Side-chain swaps in a nanobody against a PqqD family protein

The nanobody covered a surface of a betaproteobacterial PqqD family protein where strands meet helices. Much of this surface was hydrophobic, with acidic side chains along one helix and a stretch of backbone available for hydrogen bonds. The structures and binding outcomes described here all came from computational prediction, and none was measured.

Target sequence: MKSAKLKLRPHVRLETDAEGKGGMMLDTQSGTICACNESAWASLKALKRGADADALAKGLTTIFEVDPDTARKDVLALVGELQLMDLLEQK

Starting nanobody sequence: EVQLVESGGGLVQAGESLRLSCAASGSLFMILEMGWYRQPPGKQREGVAAININGDIVYAESVKGRFAISKANAKNTVYLQMNSLRPEDTAVYYCKVATPNFSYWGQGTQVTVSS

In silico complex, binder last:
């Protein structure tokens, strides 16, 4: 299975709540703001540094105790959203 | 994926109030907006109210002044306070959660307003 390394574009900002475990994703070019649950926020932070989809799914399974099939589906859905918004670096 | 749990529907008389609630949950999700739609008997589903992360609110004209949408702090939960109910408000009410590119729907809760 081929796993491409995925990375958020620099104009994507991640804002954490000091009291919470989640955060917000801000696309500074479009102005779009999303509230993220804890696992989504952790996944976006990893994508800020660069990560492949398999690594993100493993994180959900091990850290957040998400069922492996659900983890894979949800990571692919997240990546698909980011791709449609053009928020991932091109290669 | 996002899962939605709705509650609060029922049978009431005209002029009475109901409060619907809907909580979003799931292993991994981002939310742009939450809202309520309804489907009256024999009609198409129509928008009722929506609230985005910033707290901006939109209402259908038919419910302005009678319905109020709100959200709970940091809970990904949306409420619809329905006051001064009328028989024409009878419908199945659906919670909707929007991500940037997709929509997720609840199974619906019946609201019946008798005259």

Residues are numbered sequentially along each chain, with no antibody numbering scheme. On the target, the strands contributed M24, M25 and T32 to C36, a loop contributed N37, and the helices contributed residues including A40, D74, L78, E81, L84 and M85. The starting binder reached these mainly through CDR1, with I53 in CDR2 and T99 to F102 in CDR3 on neighboring patches. Every swap was made in the binder, and each step was built on and compared with the best design so far, initially the starting sequence.

Step 1. F29T+T99Y greatly reduced predicted binding. Binder F29 in CDR1 had packed against target N37 and hydrogen-bonded to it through the backbone, while binder T99 in CDR3 had hydrogen-bonded to target E81. The variant had no reliable pose, so neither the lost ring at 29 nor the added bulk at 99 could be singled out.

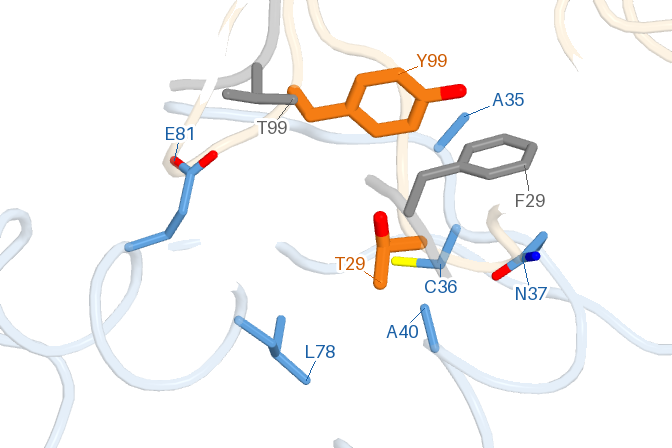
F29T+T99Y laid onto the earlier pose near target N37, A40 and E81, with old side chains gray, new ones orange and target residues blue. Throughout, dashed lines are the polar contacts of just the one model drawn; only those that persist from model to model count as bonds in the text.

Step 2. With F29E+F102L, predicted binding was reduced. The first swap put a negative charge near an already acidic helix, and the second removed a CDR3 ring that had rested on target E81 and L84. Either could have been costly, but the binder could not be placed confidently enough to tell.

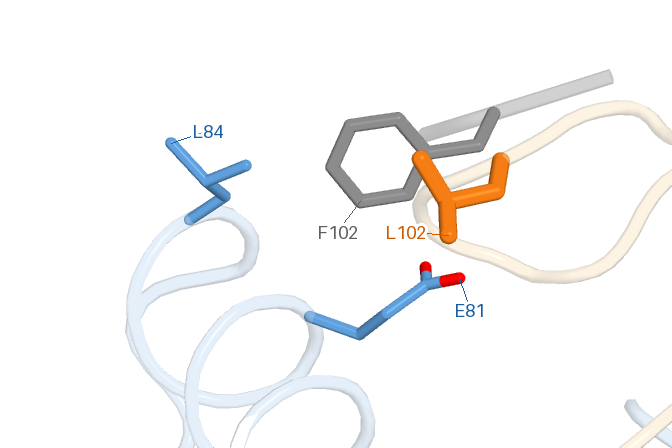
F102L laid onto the earlier pose, beside target E81 and L84.

Step 3. F29L+N101Q also reduced predicted binding. Binder N101 in CDR3 had made hydrogen bonds with target E81 and lain against target L84. Glutamine carries the same amide one carbon farther out, which might have spoiled that geometry. However, position 29 changed too, and no dependable pose emerged. The starting design remained the best so far.

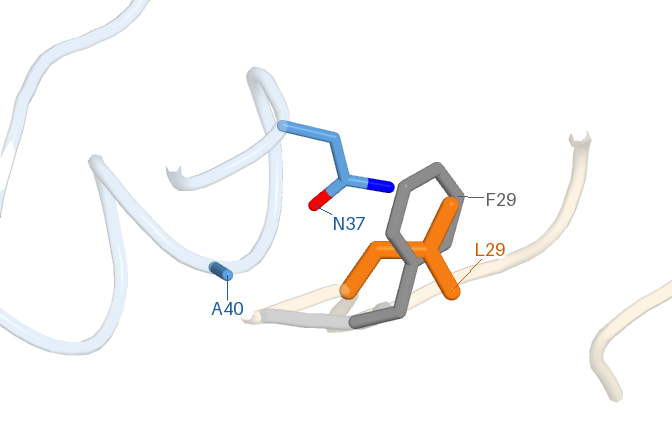
F29L beside target N37 and A40.

Step 4. L28I+M30F improved predicted binding. In CDR1, binder F30 kept methionine's contacts with target M25, C34, C36 and L78 and also reached target L82 and M85, suggesting that the ring filled this hydrophobic pocket more fully. Binder L28 had packed against target A40, L60, D74 and L78, whereas I28 made only a backbone hydrogen bond to target N37. Binder F29 now settled against target A40, D74 and A77, while binder E1 and G26 lost their hydrogen bonds to the target. The loop had apparently reseated, and the gain belonged to the pair. Both swaps were carried forward.

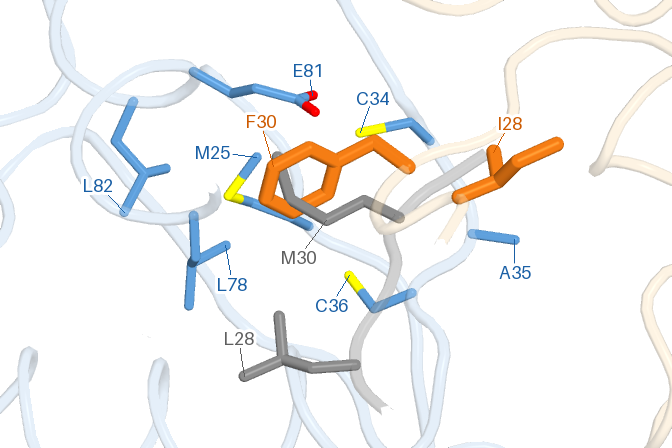
L28I+M30F with target M25, C34, C36, L78 and L82.

Step 5. Predicted binding was greatly reduced by L32I+P100A. Binder L32 in CDR1 and P100 in CDR3 had both leaned on target C34, and the proline had also touched target M85. With no trustworthy pose for the variant, this step alone could not separate the two swaps.

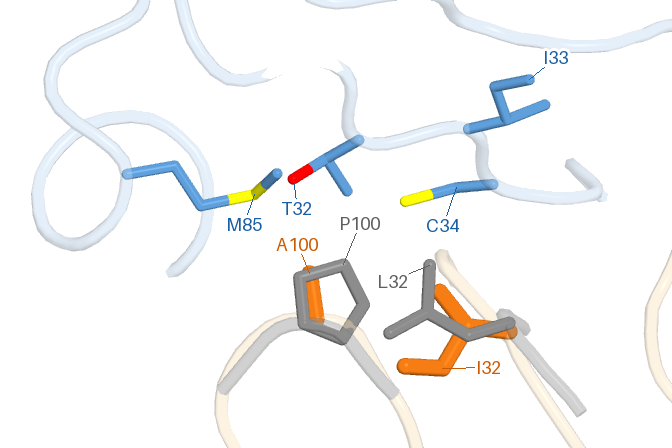
L32I+P100A near target T32, I33, C34 and M85.

Step 6. L32I by itself left predicted binding essentially unchanged. Isoleucine only grazed target I33 and C34, and binder F30 picked up a contact with target L44. Leucine's packing on target C34 therefore seemed dispensable, which pointed to P100A as the likelier problem in step 5. The swap was not kept.

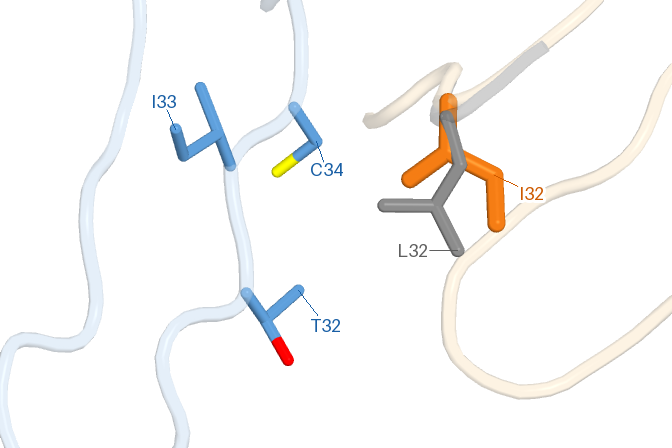
L32I beside target T32, I33 and C34.

Step 7. P100M greatly reduced predicted binding. Methionine is hydrophobic enough to suit target C34 and M85, yet the variant found no convincing pose. Proline also restricts the backbone, so this result and the alanine result suggested that its compact ring held CDR3 in a useful shape.

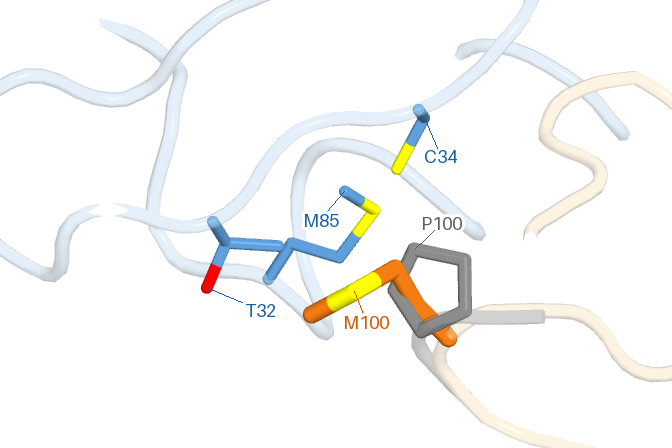
P100M near target T32, C34 and M85.

Step 8. After S27R+F30W, predicted binding was reduced. In CDR1, binder S27 had scarcely met the target, whereas R27 formed a salt bridge with target D74 and lay against target K73 and A77. Binder W30 lost target C36 but added target A40, L44 and E81, with a hydrogen bond to the last. These attractive contacts did not explain the loss. Crowding in the pocket or repulsion between binder R27 and target K73 might have offset them.

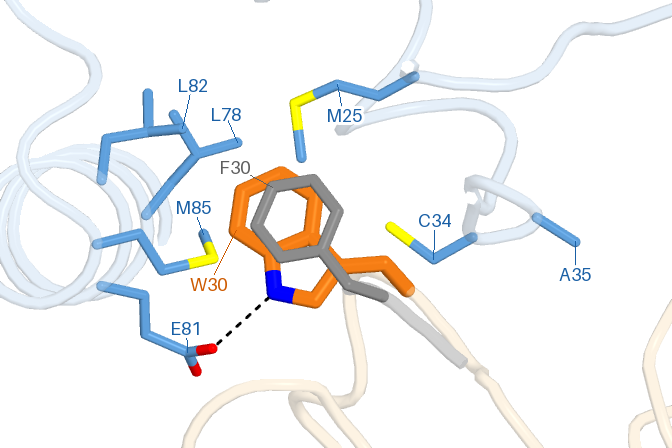
F30W among target M25, C34, L78, E81, L82 and M85.

Step 9. I28T greatly reduced predicted binding. Both residues made the same backbone hydrogen bond to target N37, so the contacts offered no explanation. One possibility was that the larger, nonpolar isoleucine supported the shape of CDR1 from within the binder.

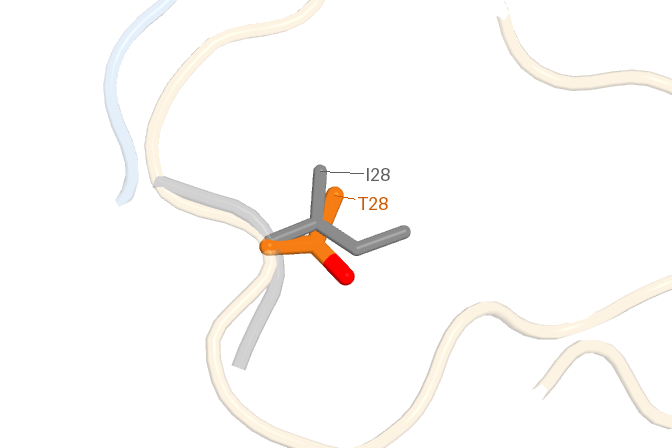
I28T, with no target residue close enough to be drawn.

Step 10. For F29L+I53L, predicted binding was greatly reduced. The binder adopted a different pose, in which L29 lay on target E81 and L84, without the former backbone bond to target N37. Binder I53 had covered target M24, I33, C34 and A35, but L53 made no lasting contact. Both swaps preserved hydrophobicity, so side-chain shape probably mattered at one or both positions.

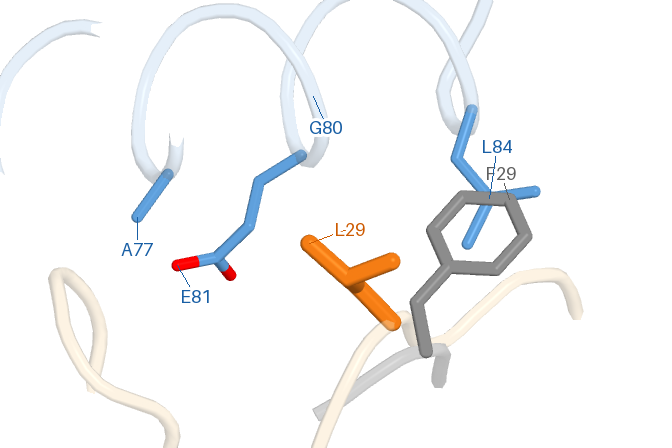
F29L near target A77, E81 and L84, with the old binder laid onto the new pose.

Step 11. L32F reduced predicted binding. The pose changed here as well, and binder F32 had no steady partner where leucine had touched target C34. The ring may have been too bulky for the original arrangement.

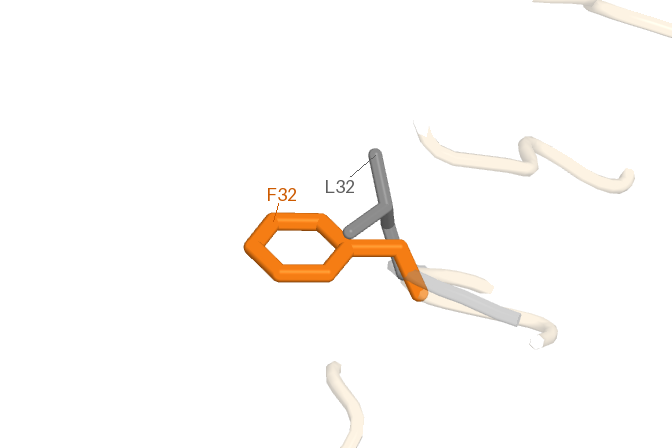
L32F with the old binder laid onto the new pose and no target residue close enough to be drawn.

Step 12. Predicted binding was reduced with F29Y. Binder Y29 kept the backbone bond to target N37 and the packing on target A40, D74, A77 and L78. It gained hydrogen bonds to the side chain and backbone of target D74 but no longer packed on target E81. Accommodating the hydroxyl may have shifted the ring, at a cost the new bonds did not repay.

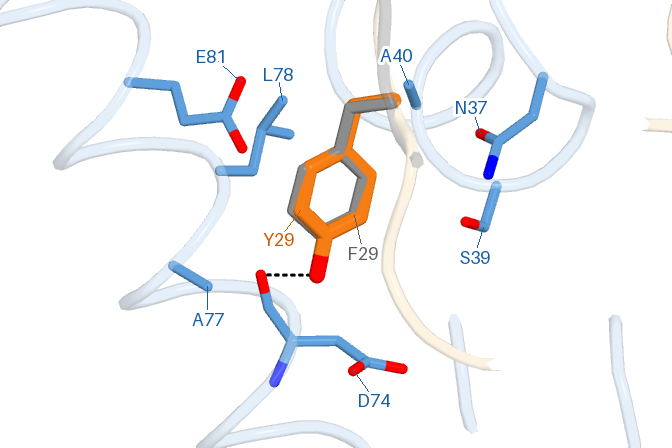
F29Y among target N37, A40, D74, A77, L78 and E81.

Step 13. F29Y+I53S greatly reduced predicted binding. Binder Y29 again bonded to target D74. Binder S53 hydrogen-bonded to the backbone of target I33 but gave up packing on target M24 and A35, and binder N101 lost its bond to the backbone of target E81. Since tyrosine alone had cost less, the extra loss probably came from serine covering the hydrophobic strands poorly.

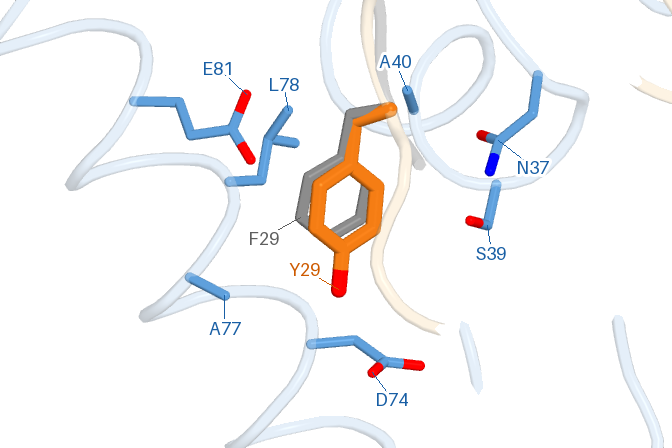
F29Y with target N37, A40, D74, A77 and L78.

Step 14. With S27N+N101Y, predicted binding was greatly reduced. Binder S27 had only brushed target N37 and D74, whereas binder N101 had bonded to the backbone of target E81 and packed on target L84 and M85. That made tyrosine the more plausible disturbance, although the paired swaps and an uncertain pose left the cause open. The step 4 design remained the best so far.

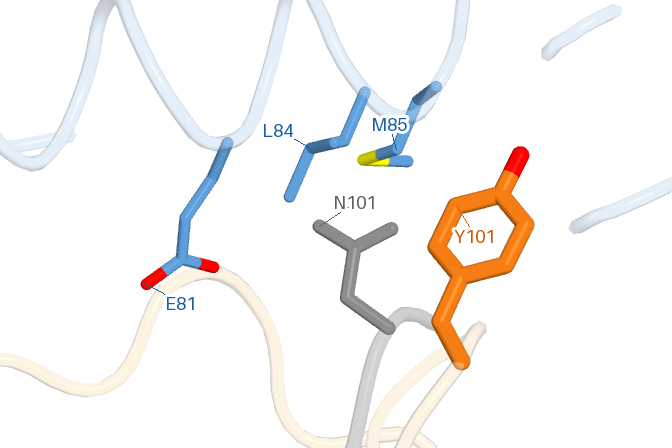
N101Y laid onto the earlier pose, beside target E81, L84 and M85.

Step 15. F29H+N54Q improved predicted binding. Binder H29 retained phenylalanine's packing and backbone bond while hydrogen-bonding to both target D74 and E81. Histidine's ring nitrogens could plausibly serve these acids without the extra length of tyrosine. Binder S27 also bonded to target N37, and binder F30 reached target L44 and E81. In CDR2, binder Q54 just grazed target I33, where N54 had made no steady contact. Histidine looked the likelier contributor, but it was not tested alone. Both swaps were kept.

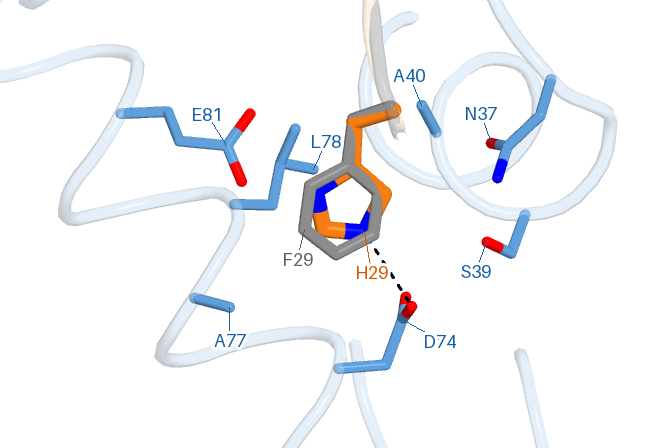
F29H among target N37, A40, D74, A77, L78 and E81.

Step 16. I28L+F30R greatly reduced predicted binding. Position 28 reverted to its starting residue, and a charged side chain replaced the ring surrounded by target M25, C34, C36, L44, L78 and L82. Burying a charge among such residues is usually expensive, making arginine the main suspect, but there was no credible pose to check.

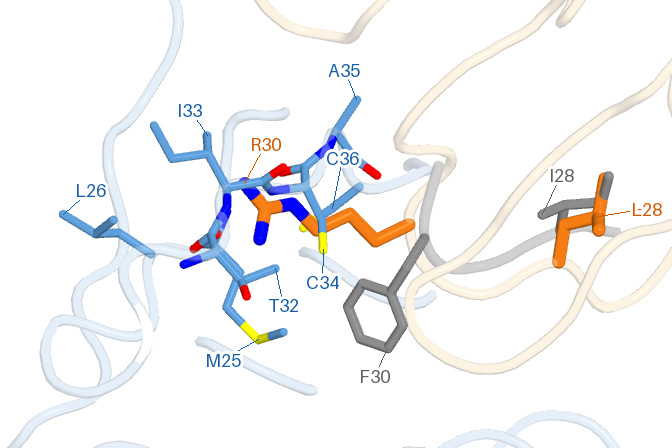
I28L+F30R laid onto the earlier pose, near target M25, C34, A35 and C36.

Step 17. Predicted binding was reduced by I31V+I53L. Binder V31 in CDR1 preserved the backbone hydrogen bond with target A35. Binder L53 still covered target M24, I33 and C34 but lost target A35. Isoleucine's branching may have fitted the strands better, though a cost from shortening residue 31 could not be excluded.

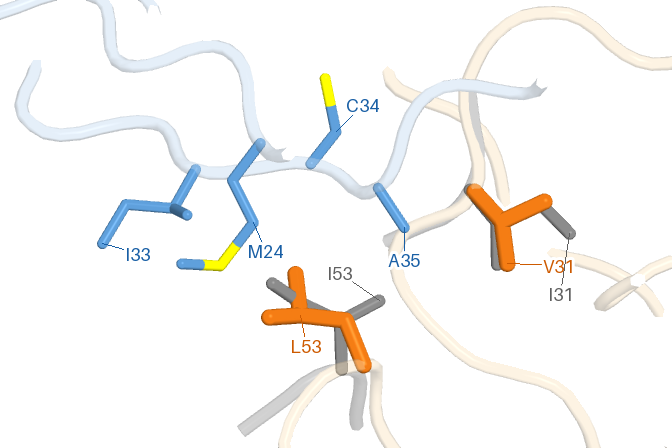
I31V+I53L beside target M24, I33, C34 and A35.

Step 18. S27T+P100Y greatly reduced predicted binding. Binder T27 lacked serine's hydrogen bond to target N37. Binder Y100 kept target M85 but exchanged target C34 for T32, and neighboring binder N101 came away from target L84. This fitted the idea that proline positioned CDR3, although threonine may have shared the cost.

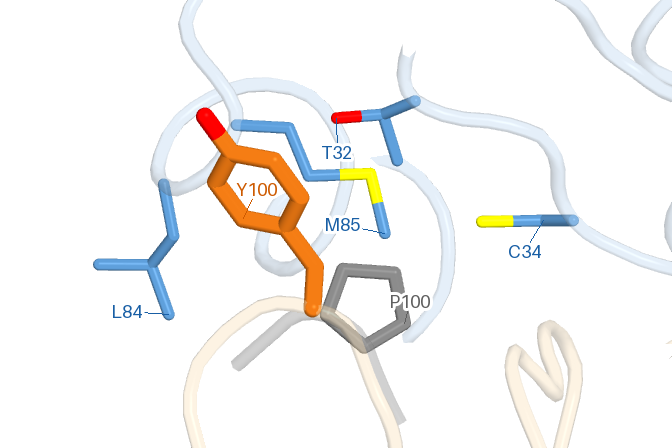
P100Y near target T32, C34, L84 and M85.

Step 19. L32V improved predicted binding. Binder V32 only brushed target T32, I33 and C34, where leucine had packed on C34, so the contacts did not account for the gain. Given that isoleucine had been neutral and phenylalanine unfavorable in an earlier design, a smaller side chain may have let the surrounding loops sit more comfortably. The swap was kept.

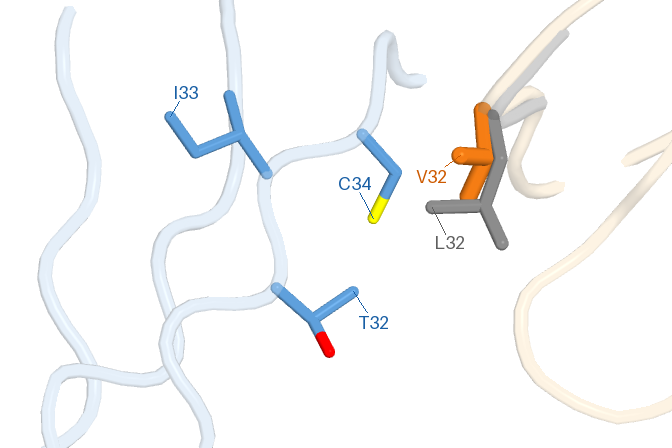
L32V beside target T32, I33 and C34.

The best design overall came from step 19 and carried L28I+F29H+M30F+L32V+N54Q. Its predicted binding was greatly improved over the start, and its modelled interface was moderately confident.

Final nanobody sequence: EVQLVESGGGLVQAGESLRLSCAASGSIHFIVEMGWYRQPPGKQREGVAAINIQGDIVYAESVKGRFAISKANAKNTVYLQMNSLRPEDTAVYYCKVATPNFSYWGQGTQVTVSS

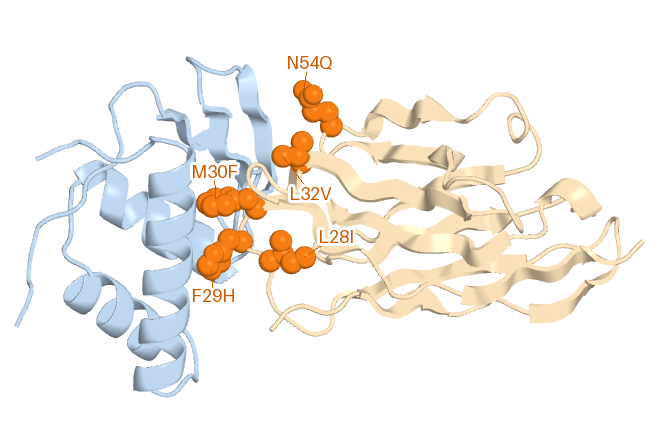
The final complex, with the target pale blue, the binder pale orange and side chains that differ from the start shown as orange spheres.

The predictions favored an interface centered on CDR1, with backbone hydrogen bonds from binder positions 28 and 29 to target N37 and from binder I31 to target A35. They favored phenylalanine at binder position 30, in the hydrophobic pocket lined by target M25, C34, C36, L44, L78 and L82, and histidine at binder position 29, between target D74 and E81. Both arrived with partner swaps, so their individual contributions remained inferred. Around this core, the preferred binder had isoleucine at 28, a small valine at 32, isoleucine at 53 over the target's strands, proline at 100 against target C34 and M85, and asparagine at 101 bonding to the backbone of target E81.

The clearest things to avoid in the binder were threonine at 28, tyrosine at 29, phenylalanine at 32 and replacement of P100. Evidence from paired swaps also argued against tryptophan or arginine at 30 and serine or leucine at 53. Across these predictions, the target favored closely fitting side chains, with polar groups added only where they preserved the packing.